Researcher: The target is a bacterial VapC family toxin from a type II toxin-antitoxin system: MKLLLDTHVFLWAMEGGGRLRPAAIELITDSSNDLFLSVISVWEIGIKTAIGKLRAPGDIEGGMRALGAAPVAMELPHALQAARLPLHHRDPFDRLIVAQAIVEQMPLVTRDHVLASYGVSIIAA

The starting design is a 66-residue minibinder: SEETEKLLKELKEALLILGGAMYFYFEFKEYVKKNGTEEDKEDLKETEKYLKVSFERTFEIYKALQ

Folding the sequences together gives this model.
């Protein structure tokens, strides 16, 4: 399966996975699955660390290589999809990531069960 | 050059992320004006901080192209 990791799931996996459920660890480590991280998550990390809302390792690209996570670029269809989302969720980065998951038809690995309200496929982290 | 092409790709992505976040911000601002709780007002202020930093980072990419 192609799995889109949300920002926190990616960071928890970089930390060794101790905060992830065993089933999520099994999915992430299963070589039959292809892992992806959005460039929106890279921006979220940079912005939130700059204002003191997040702590993250300095080498995000290195973490992606270590996990085998490929980037998902930001494209116009993703922004257009996000504009159609109702105000169920109030984090602008989560909204953009969900929109990307919908357009790319990828399950989203997340702990935020509210995101299922957008009709995106959710895998519990 | 390869550096210029990389910066242009980054700028495109930055503008799309910023535009999507700005669109959400203005919609959320209207909601808060009409129906906002104190928690919603704090979330709106937090979104404003994200937009400021996002714009500053986008502008740094633009400057690097000069």
């Amino acid at each position: 399966m192609k799995l889109l990791l949300d920002t926190h799931v990616f960071l928890w996996a970089m930390e060794g996975g101790g905060r992830l459920r065993p089933a999520a660890i099994e999915l992430i480590t299963d070589s039959s699955n292809d892992l992806f991280l959005s460039v929106i998550s890279v921006w979220e990390i940079g912005i939130k660390t700059a204002i003191g809302k997040l702590r993250a390792p300095g080498d995000i690209e290195g973490g992606m290589r270590a996990l085998g996570a490929a980037p998902v670029a930001m494209e116009l269809p993703h922004a257009l999809q996000a504009a159609r989302l109702p105000l169920h969720h109030r984090d602008p980065f989560d909204r953009l990531i969900v929109a990307q998951a919908i357009v790319e038809q990828m399950p989203l690995v997340t702990r935020d069960h509210v995101l299922a309200s957008y009709g995106v496929s959710i895998i519990a982290a | 050059s390869e550096e210029t092409e990389k910066l242009l790709k980054e700028l495109k992505e930055a503008l799309l992320i910023l535009g999507g976040a700005m669109y959400f911000y203005f919609e959320f601002k209207e909601y808060v004006k009409k129906n906002g709780t104190e928690e919603d007002k704090e979330d709106l202020k937090e979104t404003e901080k994200y937009l400021k930093v996002s714009f500053e980072r986008t502008f740094e990419i633009y400057k690097a192209l000069q």

Where do they meet?

Modeller: Every structure and binding outcome here is computed, with nothing measured. Two binder helices cover a largely hydrophobic target surface that includes W43, I47, M74, L87 and P92. Binder K12, D40 and E46 form salt bridges with target E75, R90 and K53, respectively.

Researcher: With that design as the parent sequence, what do the substitutions K49F and T58R do?

Modeller: Predicted affinity falls sharply. The original side chains only graze target I51 and W43, respectively, and the mutant cannot be placed reliably, so contacts leave the loss unexplained.

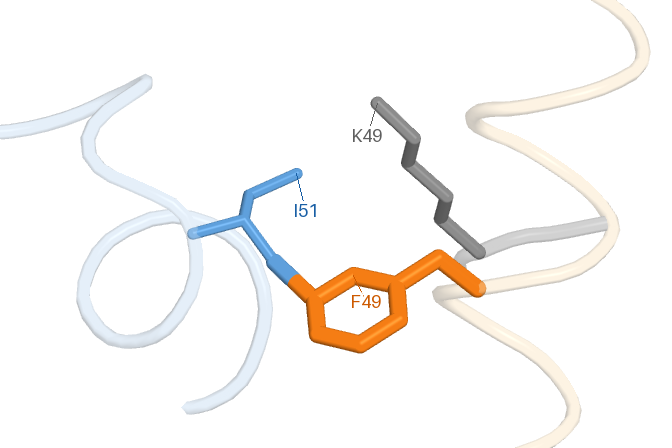
K49F beside target I51, with the old side chain gray, the new one orange and the target blue. In every panel, a dashed line is a polar contact in that particular model; the text counts only contacts that most of the models share.

Researcher: And K49Q with R57M?

Modeller: Predicted binding is improved, and this becomes the parent sequence. Position 49 still just brushes target I51. Methionine gives up arginine's backbone hydrogen bond to target G46, keeps W43 and gains I47, while binder I17 adds target V39. A flexible nonpolar chain plausibly suits this patch, though neither substitution is isolated.

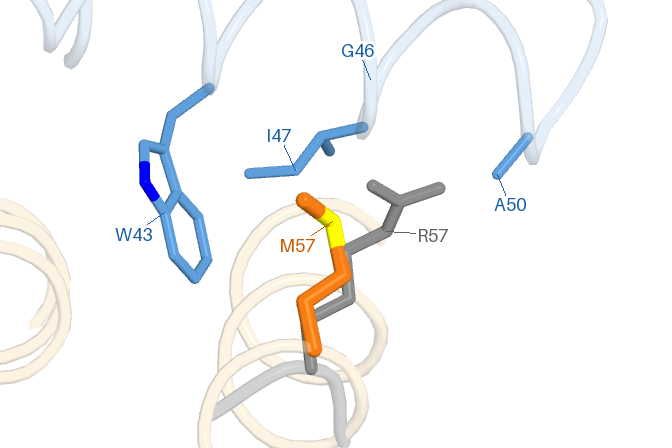
R57M with target W43, G46, I47 and A50.

Researcher: What about F28Y and V53W?

Modeller: Computed binding goes far down. Y28 adds a hydrogen bond to target R90, and W53 reaches beyond target I47 to A50 and I51. However, binder I17, E46 and I61 lose packing against target V39, K53 and W43, respectively, suggesting that added bulk shifts the helices.

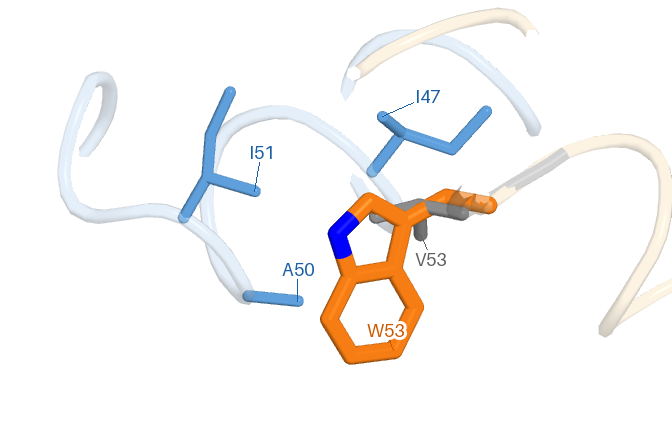
V53W with target I47, A50 and I51.

Researcher: A14R, F24W and D40E?

Modeller: These are predicted to be strongly deleterious, leaving no dependable complex. Originally, A14 meets target W43, F24 nestles among target L87, R90, P92 and R95, and D40 pairs with R90. Each replacement is larger, so crowding is possible.

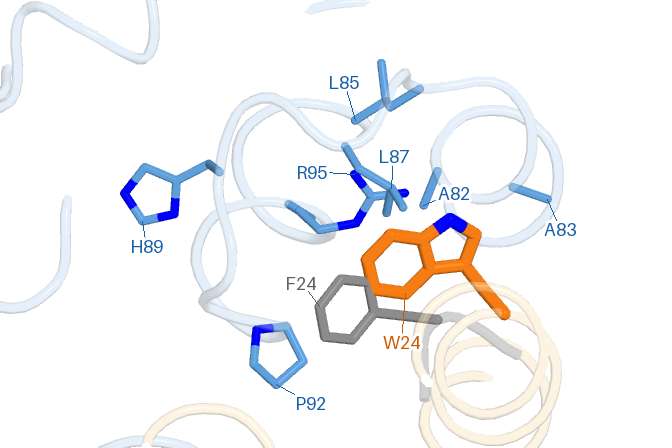
F24W laid onto the parent sequence's pose, near target L87, H89, P92 and R95.

Researcher: How does A21K with V53S fare?

Modeller: Predicted affinity is much lower, and the placement is uncertain. Lysine may bring charge into the nonpolar space by target P92 and L96, while serine may forfeit valine's packing against target I47.

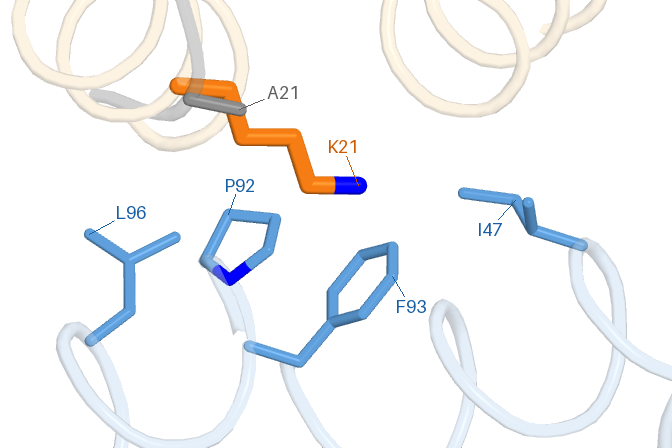
A21K overlaid on the parent sequence's pose, with target I47, P92, F93 and L96.

Researcher: And E13D with M57G?

Modeller: Predicted binding is greatly reduced. The shorter D13 keeps its backbone hydrogen bond to target M74 but loses A73. G57 loses target I47 and scarcely reaches W43, and glycine may also loosen the helix. A new hydrogen bond from binder K12 to target M74 does not compensate.

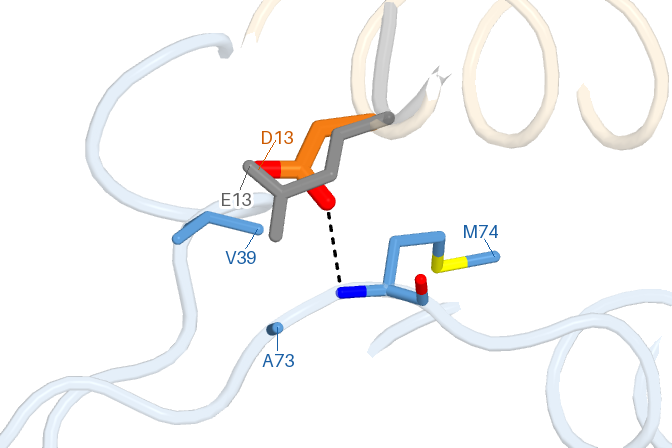
E13D with target V39, A73 and M74.

Researcher: What do L8Q, A14G and S54A give?

Modeller: Predicted affinity rises, and all three enter the parent sequence. Position 8 has no lasting target contact, G14 touches target W43 less than alanine does, and position 54 still skims target W43 and I47. These contacts do not explain the gain, though alanine generally favors helices more than serine.

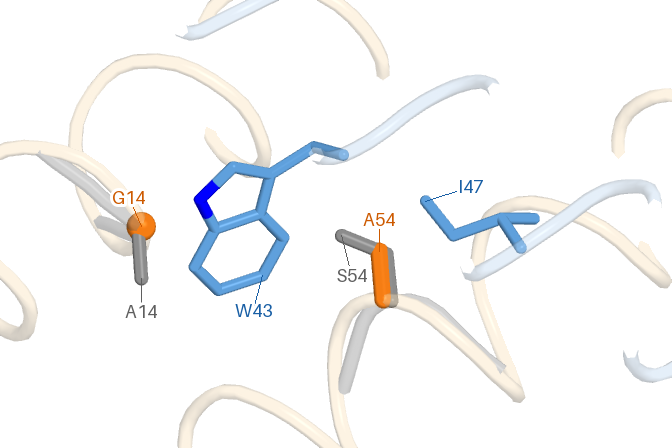
S54A and A14G with target W43 and I47.

Researcher: L16V together with M57G?

Modeller: Computed binding goes down steeply, with no trustworthy arrangement. L16 lies against target M74, E75 and L76, and M57 against target W43 and I47, so shortening both probably removes support from each helix.

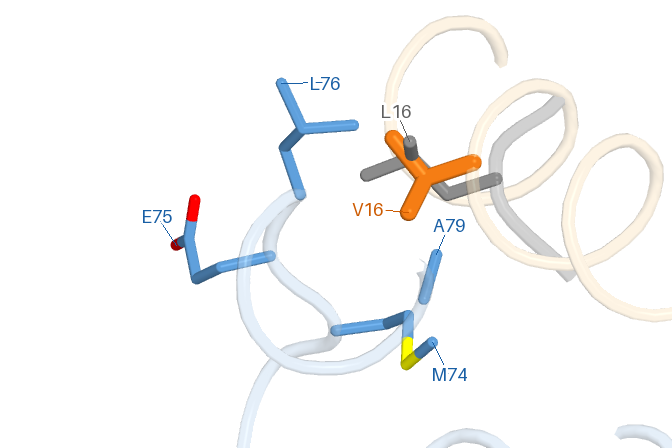
L16V with target M74, E75, L76 and A79.

Researcher: What about E13D, A21Y and Y31H?

Modeller: Predicted affinity is far lower. Y21 gains packing against target P92 and F93, but binder Y50 loses P92, perhaps through competition for space. H31 trades target L87 for a hydrogen bond to R90, and D13 loses packing against target A73 and M74.

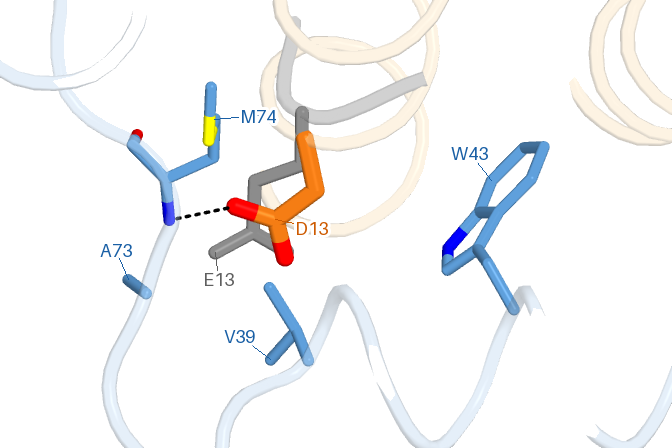
E13D with target V39, W43, A73 and M74.

Researcher: And E10S, Q49M and Y50D?

Modeller: The combination is predicted to be highly deleterious, and its position is unresolved. E10 and Q49 make only glancing contacts, whereas Y50 spans target I47, K48, I51, P92 and F93. Replacing that ring with a small charged group is the likeliest cause.

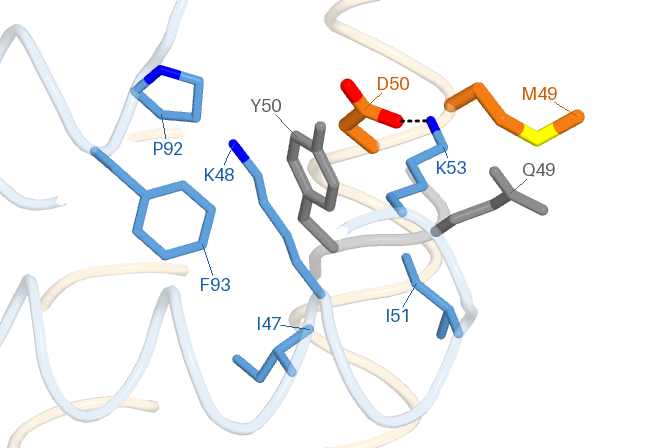
Y50D and Q49M with target I47, K48, I51, K53, P92 and F93.

Researcher: How about E13D, G20V and K29R?

Modeller: Predicted binding is reduced by a wide margin. V20 reaches target A79 and L96, but binder L16 loses target L76, and I17 loses target V39 and M74, as though valine wedges the helix away. D13 retains only target V39, and position 29 stays off the interface.

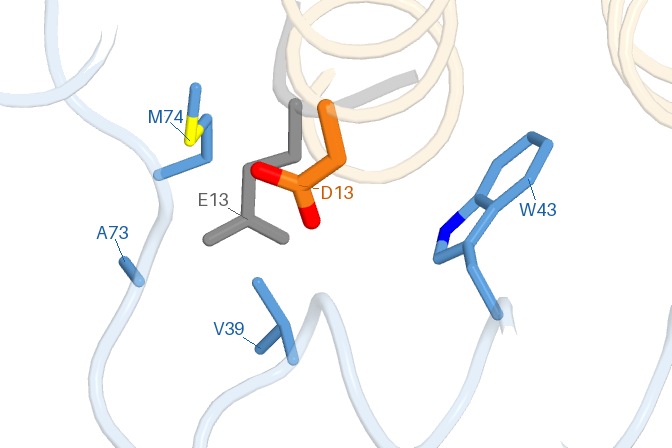
E13D beside target V39, W43, A73 and M74.

Researcher: I17W with A54F?

Modeller: Predicted affinity falls heavily, and no credible complex emerges. I17 already fits among target V39, I40, W43 and M74, and A54 lies near target W43 and I47. There may be too little room for two aromatic side chains.

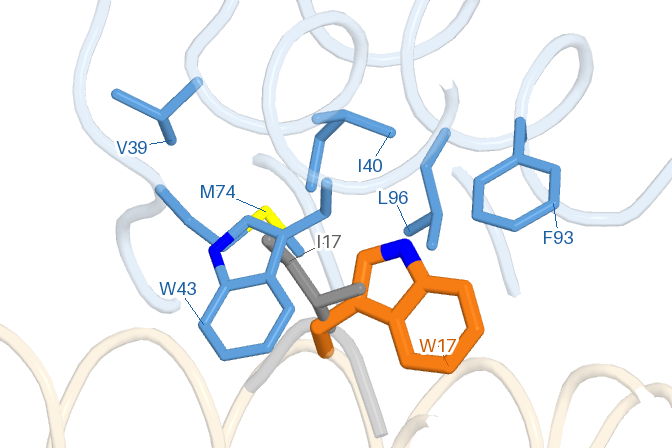
I17W with target V39, I40, W43, M74, F93 and L96.

Researcher: What happens with Y23A and T58L?

Modeller: They are predicted to be roughly neutral, so the parent sequence stays. A23 gives up target A83, while L58 settles against target W43. The effects might cancel, or both might be small.

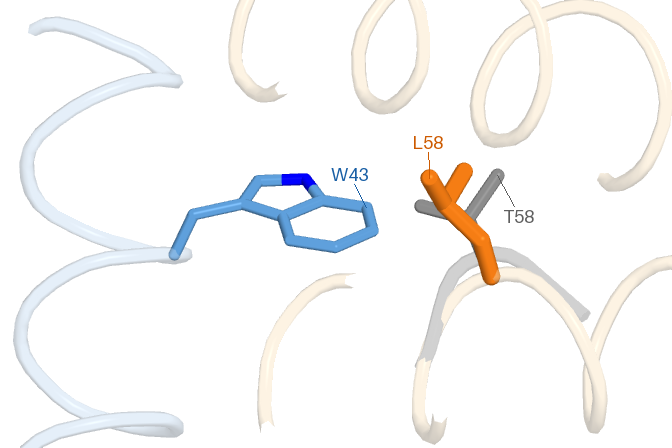
T58L beside target W43.

Researcher: And I17V with I61V?

Modeller: Computed binding goes down. V17 keeps only target W43, V61 loses that same ring, and binder E13 loses target A73 and its hydrogen bond to M74. Isoleucine's extra reach seems useful at one or both positions.

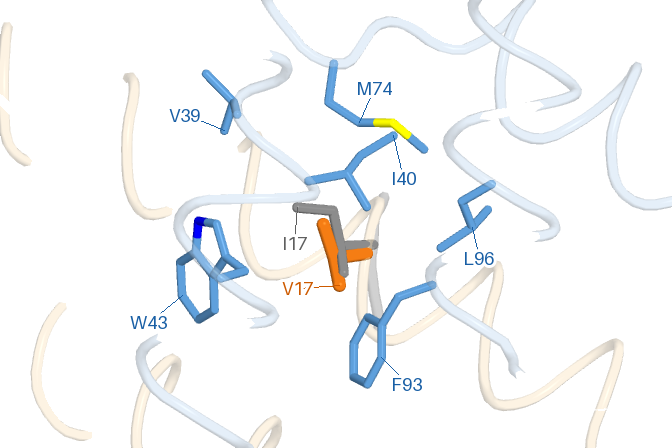
I17V with target V39, I40, W43 and M74.

Researcher: F28W, Y31S and M57I?

Modeller: This mutant's predicted affinity is much lower. W28 still meets target R90, but S31 hardly reaches target L87, and I57 keeps target W43 without I47. Binder E13 also loses its hydrogen bond to target M74. Branched isoleucine may bridge the patch less well than methionine, though its share is unclear.

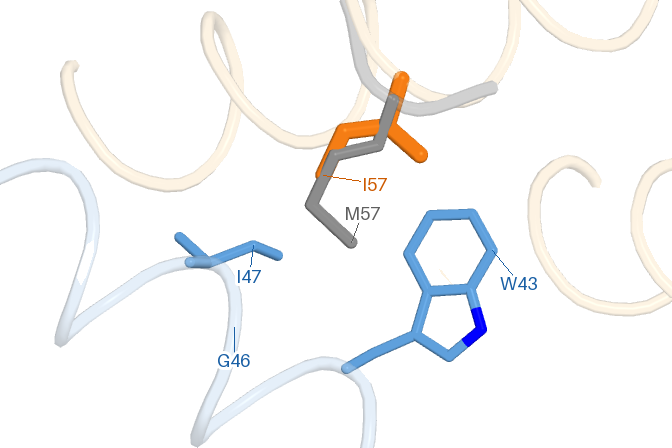
M57I with target W43, G46 and I47.

Researcher: What about F28L, Y31Q and K63E?

Modeller: Predicted binding is essentially unchanged, and the parent sequence is retained. L28 lets go of target R90, Q31 maintains target L87, and position 63 remains out of contact. Binder F24 adds target D91. The rings at 28 and 31 appear replaceable in this combination.

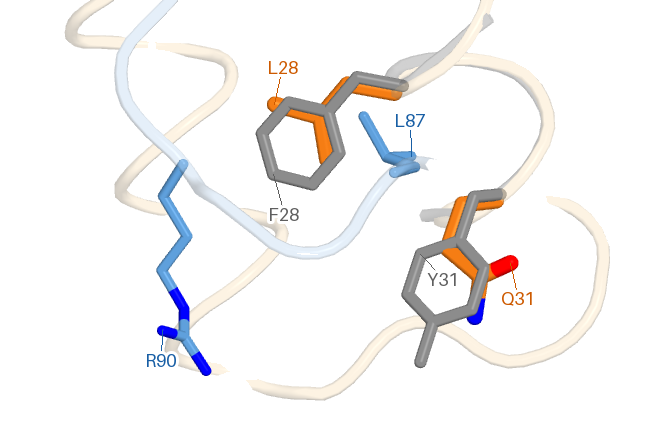
Y31Q and F28L with target L87 and R90.

Researcher: And E10Q with F24S?

Modeller: Predicted affinity falls. Position 10 still grazes target W43. S24 hydrogen-bonds to target R95 but loses L87, R90 and P92, while binder E13 loses target A73 and M74. A small polar group seems a poor exchange for the ring's broad coverage.

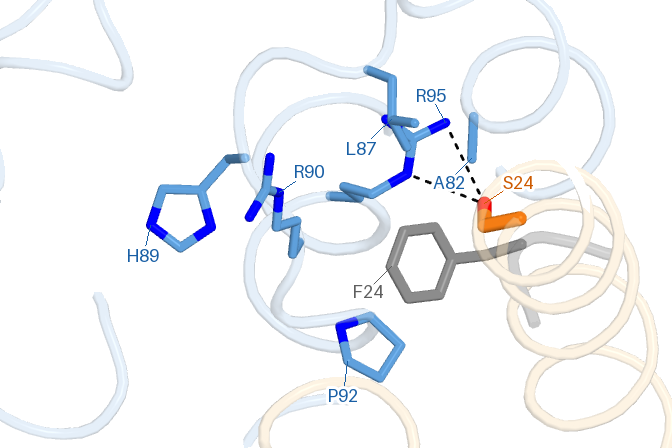
F24S with target L87, R90, P92 and R95.

Researcher: How do G14Y, D40Q and T47W fare?

Modeller: Predicted binding is severely reduced, with no reliable placement. Glutamine removes the charge that pairs with target R90, and the new rings may crowd target W43 from position 14 and target R90 and P92 from position 47.

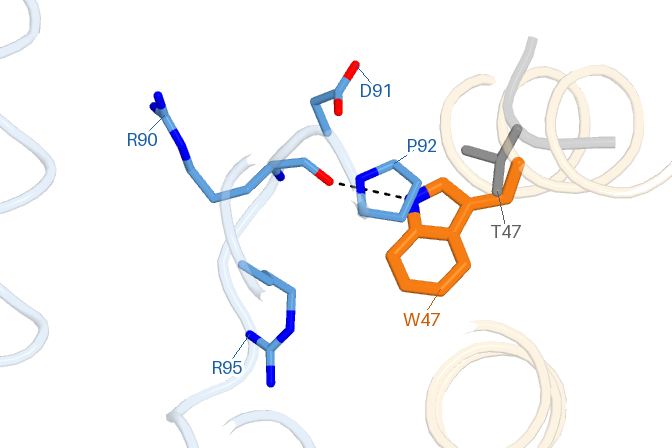
T47W with target R90, D91, P92 and R95.

Researcher: Which design is best overall?

Modeller: The one carrying L8Q, A14G, Q49 in place of K49, S54A and R57M has a confidently modelled interface and far higher predicted affinity than the start: SEETEKLQKELKEGLLILGGAMYFYFEFKEYVKKNGTEEDKEDLKETEQYLKVAFEMTFEIYKALQ

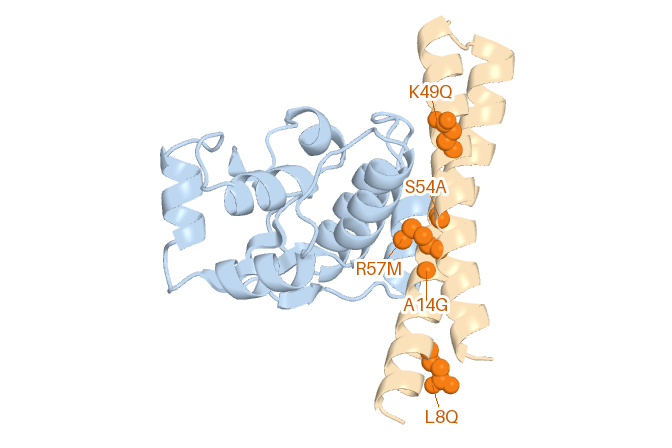
The final complex, with the target pale blue, the binder pale orange and side chains that differ from the start as orange spheres.

Researcher: So what does this target want from a binder?

Modeller: The predictions favor closely fitted hydrophobic side chains, although grouped substitutions make each position's role an inference. On the first helix, that means L16 and I17 around target M74, and F24 between target L87 and P92. On the second, it means aromatic Y50 across target I47 and F93, compact V53, and flexible M57 bridging target W43 and I47. Around these, they favor glutamate's reach at 13 and keeping the salt bridges of binder K12, D40 and E46.

Binder positions 23, 28 and 31 appear to tolerate some changes. The predictions disfavor mutants that shorten the central side chains or add bulk at binder positions 14, 20, 21, 47, 53 or 54, where any new contacts tend to come with losses elsewhere.